# Designing a nanobody against an IraD/Gp25-like domain-containing protein

Target, an IraD/Gp25-like domain-containing protein: MMGVNAENGKSLSGRAHLRQSIRDILTTPLGSRVLRRDYGSRLPRLVDAPLNHETQIEFYAATAEALAKWEPRFRLEKVQVDRSGSGRIVLELTGVYLPDGKPIHMDGILG

Starting nanobody (numbered sequentially, not by an antibody scheme): EVQLLESGGGLVQPGGSLRLSCAASGRSFVVFNMAWFRQAPGKERELVSEITLRGTTYYADSVKGRFTISRDNSKNTLYLQMNSLKPEDTAVYYCNALIFKDGSLTRYWGQGTLVTVSS

Folding the sequences together gives this model.
Amino acid sequence: MMGVNAENGKSLSGRAHLRQSIRDILTTPLGSRVLRRDYGSRLPRLVDAPLNHETQIEFYAATAEALAKWEPRFRLEKVQVDRSGSGRIVLELTGVYLPDGKPIHMDGILG
Amino acid sequence: EVQLLESGGGLVQPGGSLRLSCAASGRSFVVFNMAWFRQAPGKERELVSEITLRGTTYYADSVKGRFTISRDNSKNTLYLQMNSLKPEDTAVYYCNALIFKDGSLTRYWGQGTLVTVSS
Repeated sequence: MMGVNAENGKSLSGRAHLRQSIRDILTTPLGSRVLRRDYGSRLPRLVDAPLNHETQIEFYAATAEALAKWEPRFRLEKVQVDRSGSGRIVLELTGVYLPDGKPIHMDGILG
Repeated sequence: EVQLLESGGGLVQPGGSLRLSCAASGRSFVVFNMAWFRQAPGKERELVSEITLRGTTYYADSVKGRFTISRDNSKNTLYLQMNSLKPEDTAVYYCNALIFKDGSLTRYWGQGTLVTVSS
């Protein structure tokens, strides 16, 4: 069985594992993990909110709080929130994978 | 432009204490996470400690129990109380913060303050 290659979820490098971890943290509703109820973020509860100055602050706070708590290998450098053409909220992240000091860019995290 | 200014570095004997400060200044911004990084000569910059706007803290294993991060949100000021200092804590300490300004959240860095621990 060789199902690991195309999606690479099983044999991912440290950077690919980091991307997976970040997506998992940000898309996991708080309280949804039986053994780790504080794991995740507030972002899933915000996806239907209008996009304005006050909600931008909420999106950014939820992102910064969750990553600081659950993913210390990643230094968040920039976050931008937008609404896509379909009306969904989209996060764009830029940061650094601290073990190798190299930048990482991610987008399309919510959805 | 938002600026971060560190202070409080200096020379201290092993076992001693120092308190670092970092103030954010400028206009029309909100400060979210604030953090201390350090860089010893010949080494990569490492995260020492971080504190979120809501007060959640993180400490690197090498400083747990000896360092305490705190913040005063009314002054946009970050602190690092460093106790029981060791020669291996010698480094330039950098303040940084995630700052919301003009619709985006971006990390800003200070210039650094030197901490030297030696007898």

All structures and binding changes described here were computed by a predictive model rather than measured.

## CDR3 against the target's strand

In the computational screen, R107→N was predicted to weaken binding relative to the parent, meaning the best design so far (here, the starting nanobody). The binder's R107 had lain against target R75 and E77 and hydrogen-bonded to the backbone of target L76. Asparagine kept only the E77 contacts, including a bond between the two backbones. Arginine's reach apparently outweighed the cost of sitting near another positive charge.

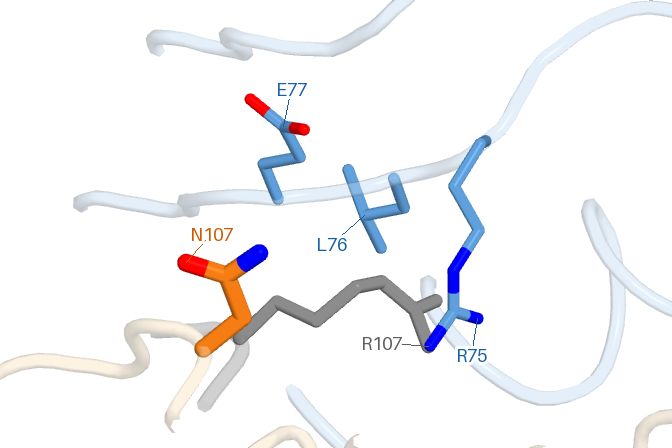
R107→N beside target R75, L76 and E77, with the old side chain gray, the new one orange and target residues blue. Here and below, any dashes link polar atoms that lie close in one sampled model; some don't hold up in repeat predictions, and the text doesn't count them.

With R107→M, the modelled complex seemed far more loosely bound, and the binder could not be placed reliably. Methionine is long but lacks arginine's hydrogen-bond donors, which suggested that this position needed a polar tip as well as length.

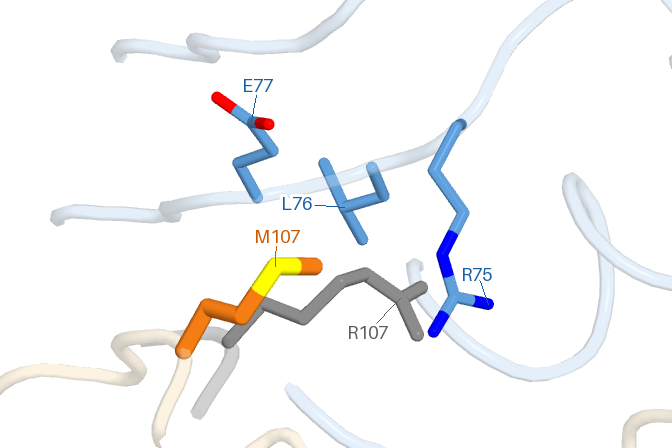
R107→M with target R75, L76 and E77.

## Across the three loops

In a word, the prediction for R54→Y + T56→R in CDR2 was "worse". Tyrosine removed a positive charge near target R42 and hydrogen-bonded through its backbone to target E65. However, R56 gave up threonine's bond to E65 and brought a positive charge beside target K69, while binder Y58 lost contact with target P72. Position 56 was a plausible culprit, though neither replacement was tested alone.

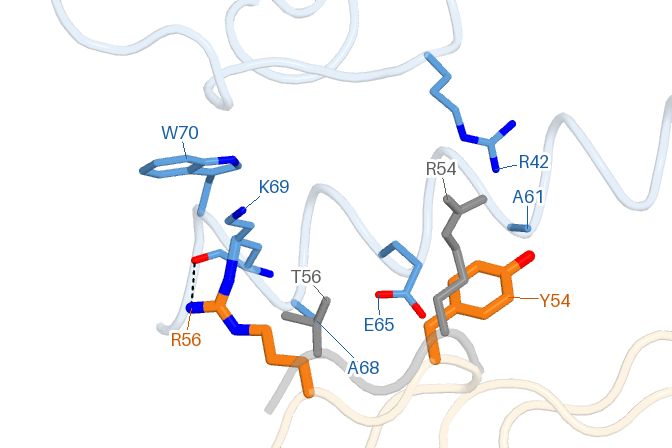
R54→Y + T56→R among target R42, E65, A68 and K69.

Between S104→Y + T106→S and the parent, the predicted advantage went to the parent. Both original CDR3 residues only grazed the target's strand. Tyrosine added contact with target K78 and Q80, and S106 stayed peripheral, so the contacts did not explain the decline.

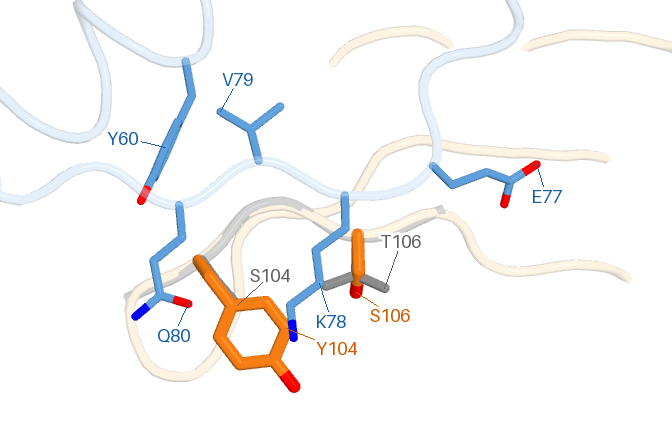
S104→Y + T106→S along target E77, K78, V79 and Q80.

F32→P, in CDR1, made the binder far less sticky in the model, leaving no dependable binding position. The phenylalanine had covered a hydrophobic patch formed by target I57, Y60 and A61. Proline restricts the backbone and lacks an amide hydrogen, so it may have distorted the loop.

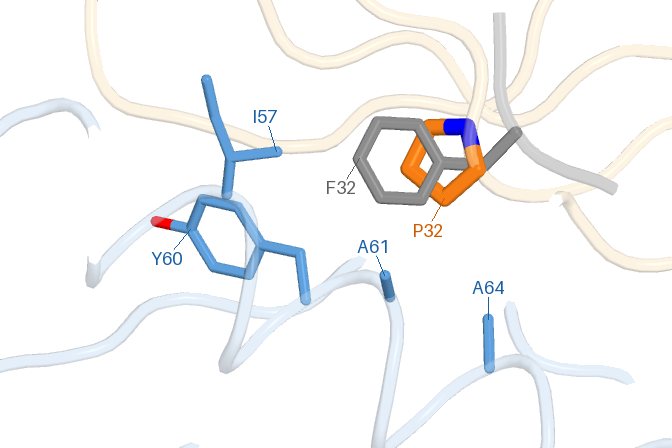
F32→P facing target I57, Y60, A61 and A64.

The screen predicted that E50→Y + T52→S would greatly weaken binding, and it found no convincing complex. In the parent, E50 only brushed target A68, while T52 touched and hydrogen-bonded to target E65. Serine retains a hydroxyl, so crowding by tyrosine was one possible, unconfirmed cause.

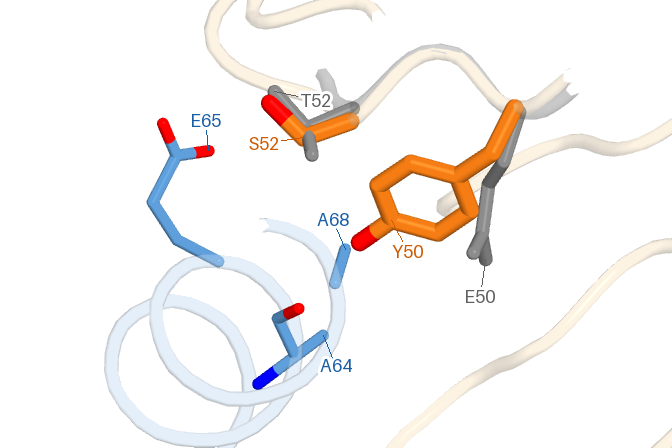
E50→Y + T52→S laid onto the earlier design's pose, near target A64, E65 and A68.

With T56→D + L98→F, the predicted complex seemed much looser, and its geometry was uncertain. Aspartate put a negative charge where threonine had bonded to the acidic target E65. Phenylalanine added bulk where CDR3's leucine had fitted against target L76. Either could have been responsible.

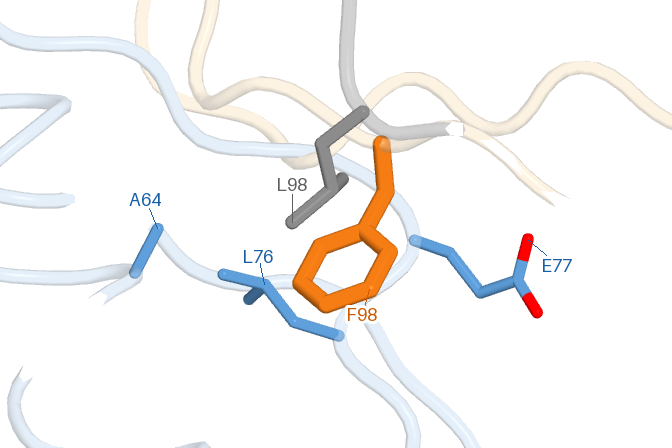
L98→F laid onto the earlier design's pose, near target A64, L76 and E77.

The short verdict on N33→V + G103→Q was "much worse" for predicted binding, with no trustworthy arrangement of the chains. Binder N33 had hydrogen-bonded to the backbone of target A64, which a valine side chain cannot do. Binder G103 had bonded through its backbone to target Y60, perhaps using a conformation less accessible to glutamine.

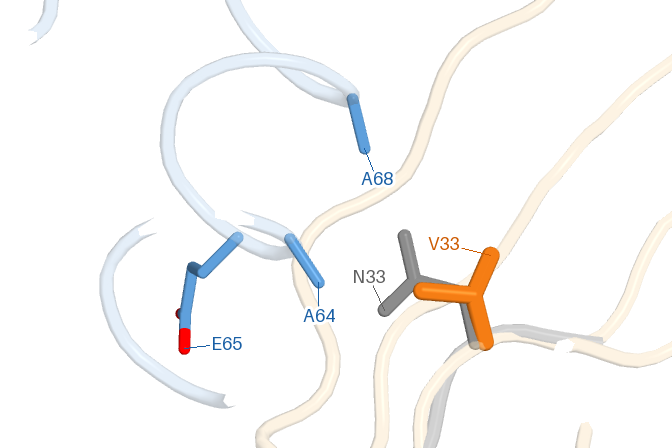
N33→V next to target A64, E65 and A68.

Against R54→F + T106→G, the parent held a large predicted advantage, and the variant did not dock convincingly. Phenylalanine removed a positive charge near target E65, while glycine may have loosened CDR3 beside target E77 and K78. Their effects could not be separated.

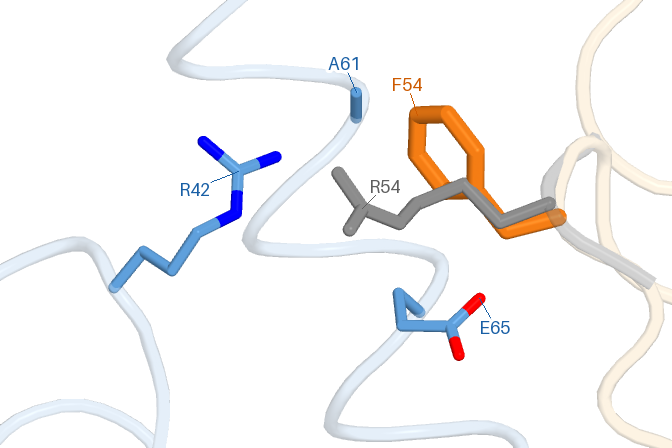
R54→F near target R42, A61 and E65.

F32→Y rendered the binder far less sticky in the prediction, without a credible bound structure. The only addition was a hydroxyl, which may have been hard to accommodate where the ring met target I57, Y60 and A61.

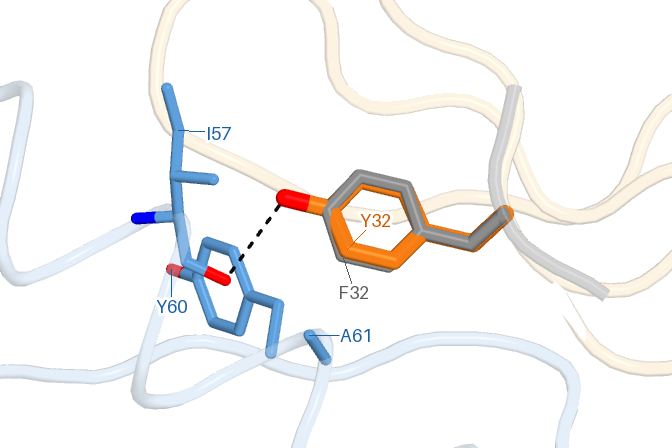
F32→Y facing target I57, Y60 and A61.

## CDR2 and CDR3 around the target's helix

In the screen, T52→G + F100→S was predicted to strengthen binding, and this variant became the parent. Glycine gave up threonine's hydrogen bond to target E65, but the backbones of binder L53, R54 and T56 now bonded to that glutamate. Removing a side chain may have let CDR2 settle around the carboxylate. In CDR3, serine made only glancing contact where phenylalanine had rested against target H53, I57 and Y60. That ring was evidently dispensable here, although neither replacement could be credited alone.

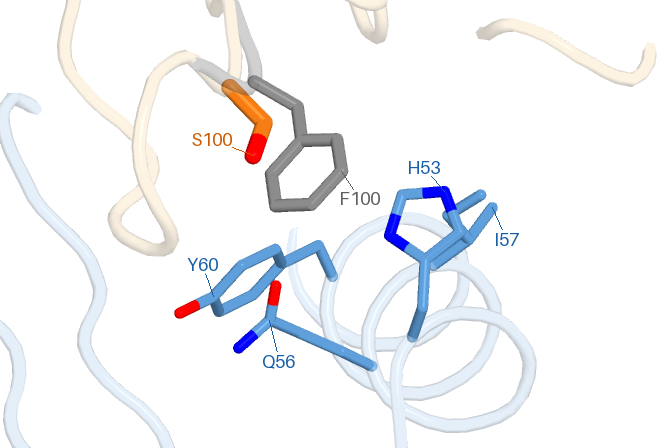
F100→S with target H53, Q56, I57 and Y60.

With T56→I + S104→K, the modelled complex seemed more loosely bound than the new parent. Isoleucine still touched target E65 and K69 but lost threonine's side-chain and backbone bonds to E65. Lysine remained peripheral, like the serine before it. The lost bonds offered the likelier explanation.

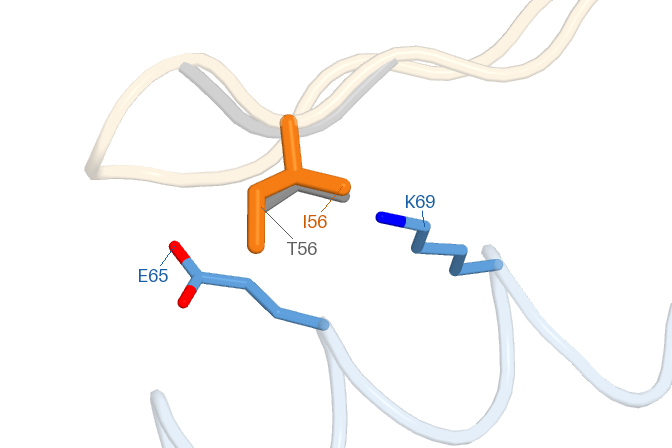
T56→I beside target E65 and K69.

Summed up in a word, the prediction for G52→V was "better", and this variant became the parent, with S100 retained. Valine rested against target E65, which glycine had scarcely reached, and binder Y58 gained contact with target K69. Binder L53 and R54 lost their backbone bonds to E65, and binder E50 lost contact with target A68. A snug fit from a small branched side chain apparently mattered more than those losses.

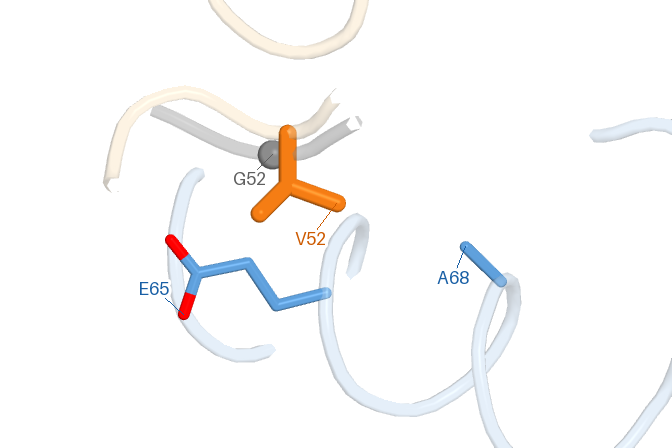
G52→V beside target E65 and A68.

Comparing L105→S with the parent gave the parent a large predicted advantage, and the variant's placement was unreliable. Leucine had nestled against target Y60 and V79 while its backbone paired with that of V79. Serine could in principle keep the backbone bond, so the missing hydrophobic side chain probably mattered most.

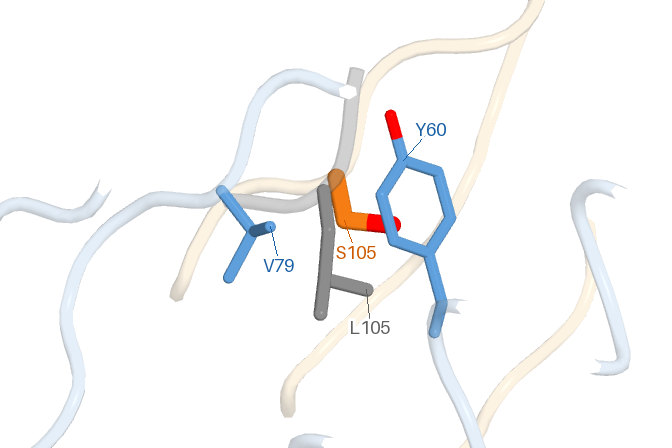
L105→S laid onto the earlier design's pose, with target Y60 and V79.

E50→F + S104→N left the binder far less sticky in the model, with no well-defined complex. Both original residues had made only light contact, E50 with target A68 and S104 with target Y60, V79 and Q80. Alongside the earlier tyrosine variant, this hinted that position 50 had little room for a ring, though each had carried another replacement.

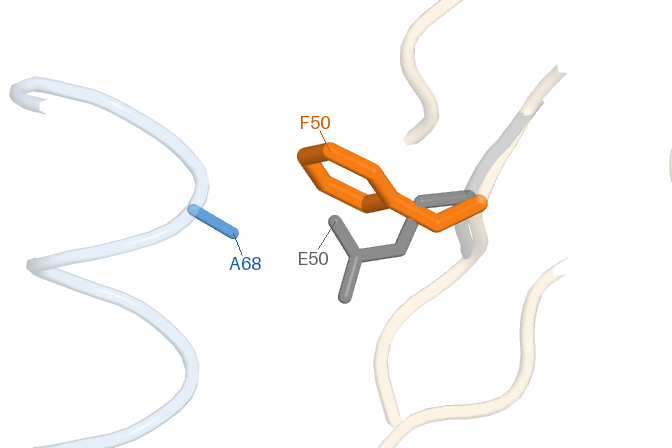
E50→F laid onto the earlier design's pose, near target A68.

## CDR1 and CDR2 along the helix

F32→D + S104→E was predicted to leave binding about unchanged, so the parent stayed. Aspartate lost phenylalanine's contacts with target I57 and Y60 but still touched target A61 and hydrogen-bonded to its backbone. E104 formed a salt bridge with target K78. Binder V30 and R54 gained contact with target I57 and R42 respectively, while binder S100 and G103 lost interactions with target Y60 and Q56. Gains and losses appeared to cancel.

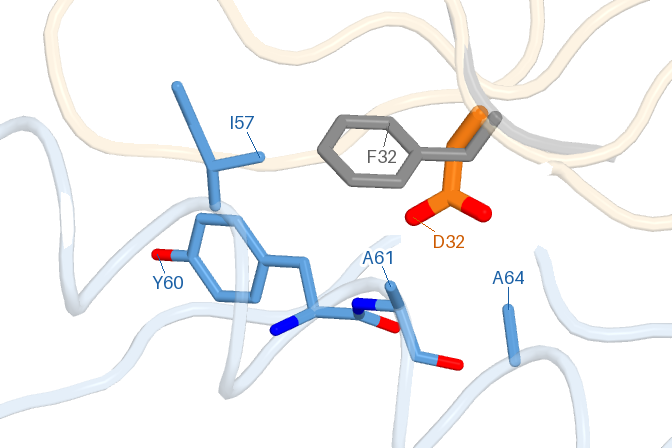
F32→D facing target I57, Y60, A61 and A64.

With F32→I, the modelled complex seemed about as tightly bound, and the parent was again kept. Isoleucine retained only the contact with target A61, and binder V30 again reached target I57, perhaps compensating. An aromatic ring was therefore not essential here. Proline and tyrosine had been tried in the earlier parent, so their results might reflect that background or their particular shapes.

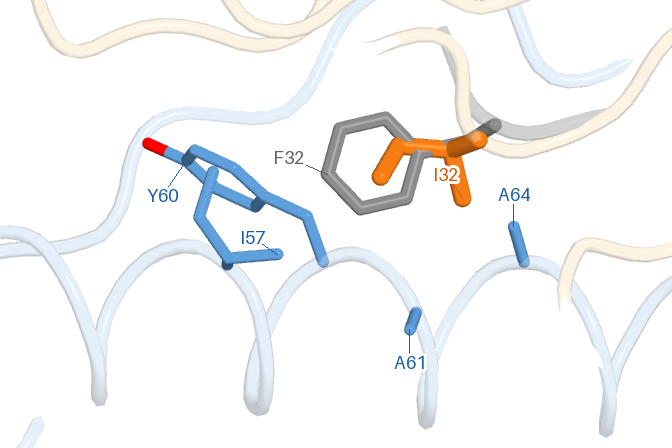
F32→I facing target I57, Y60, A61 and A64.

For V52→R, the prediction came down to "much worse". Although arginine might seem a natural partner for target E65, it only skimmed that residue and target A68 and K69. Binder R54 gained a salt bridge with target E58, but binder Y58 lost contact with target K69, and binder G103 lost its bond to target Q56. The long side chain probably did not fit where valine had.

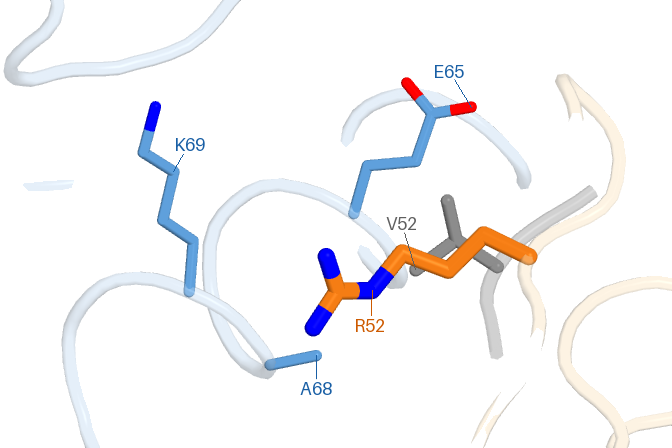
V52→R among target E65, A68 and K69.

## What this target wants

The best design overall carried T52→V + F100→S and was predicted, with a confident interface, to bind far better than the starting nanobody.

Final sequence: EVQLLESGGGLVQPGGSLRLSCAASGRSFVVFNMAWFRQAPGKERELVSEIVLRGTTYYADSVKGRFTISRDNSKNTLYLQMNSLKPEDTAVYYCNALISKDGSLTRYWGQGTLVTVSS

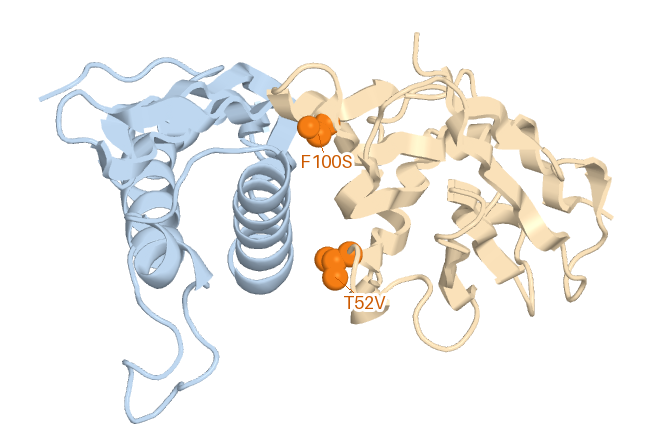
The final complex, with the target pale blue, the binder pale orange and the side chains that differ from the start as orange spheres.

Along the target's strand, the predictions favored keeping CDR3's backbone paired with target E77 and V79. They favored hydrophobic leucine at binder 105, against target Y60 and V79, and arginine at 107, reaching target R75 and L76. Binder L98 also met target L76, while framework residues F37 and W109 met target R75.

Along the helix, they favored a compact valine at binder 52 against target E65, with binder R54 supplying a salt bridge to that glutamate and binder Y58 meeting target A68 and K69. Binder N33 bonded to target A64, and binder G103 to target Q56 and Y60. Serine sufficed at binder 100, and position 32 accepted phenylalanine or isoleucine in the later parent.

The predictions argued against serine at binder 105, asparagine or methionine at 107, arginine at 52, and, at least in the starting design, proline or tyrosine at 32. More tentatively, since these were tested only in pairs, they discouraged aromatic rings at 50 or 54 and the replacement of T56.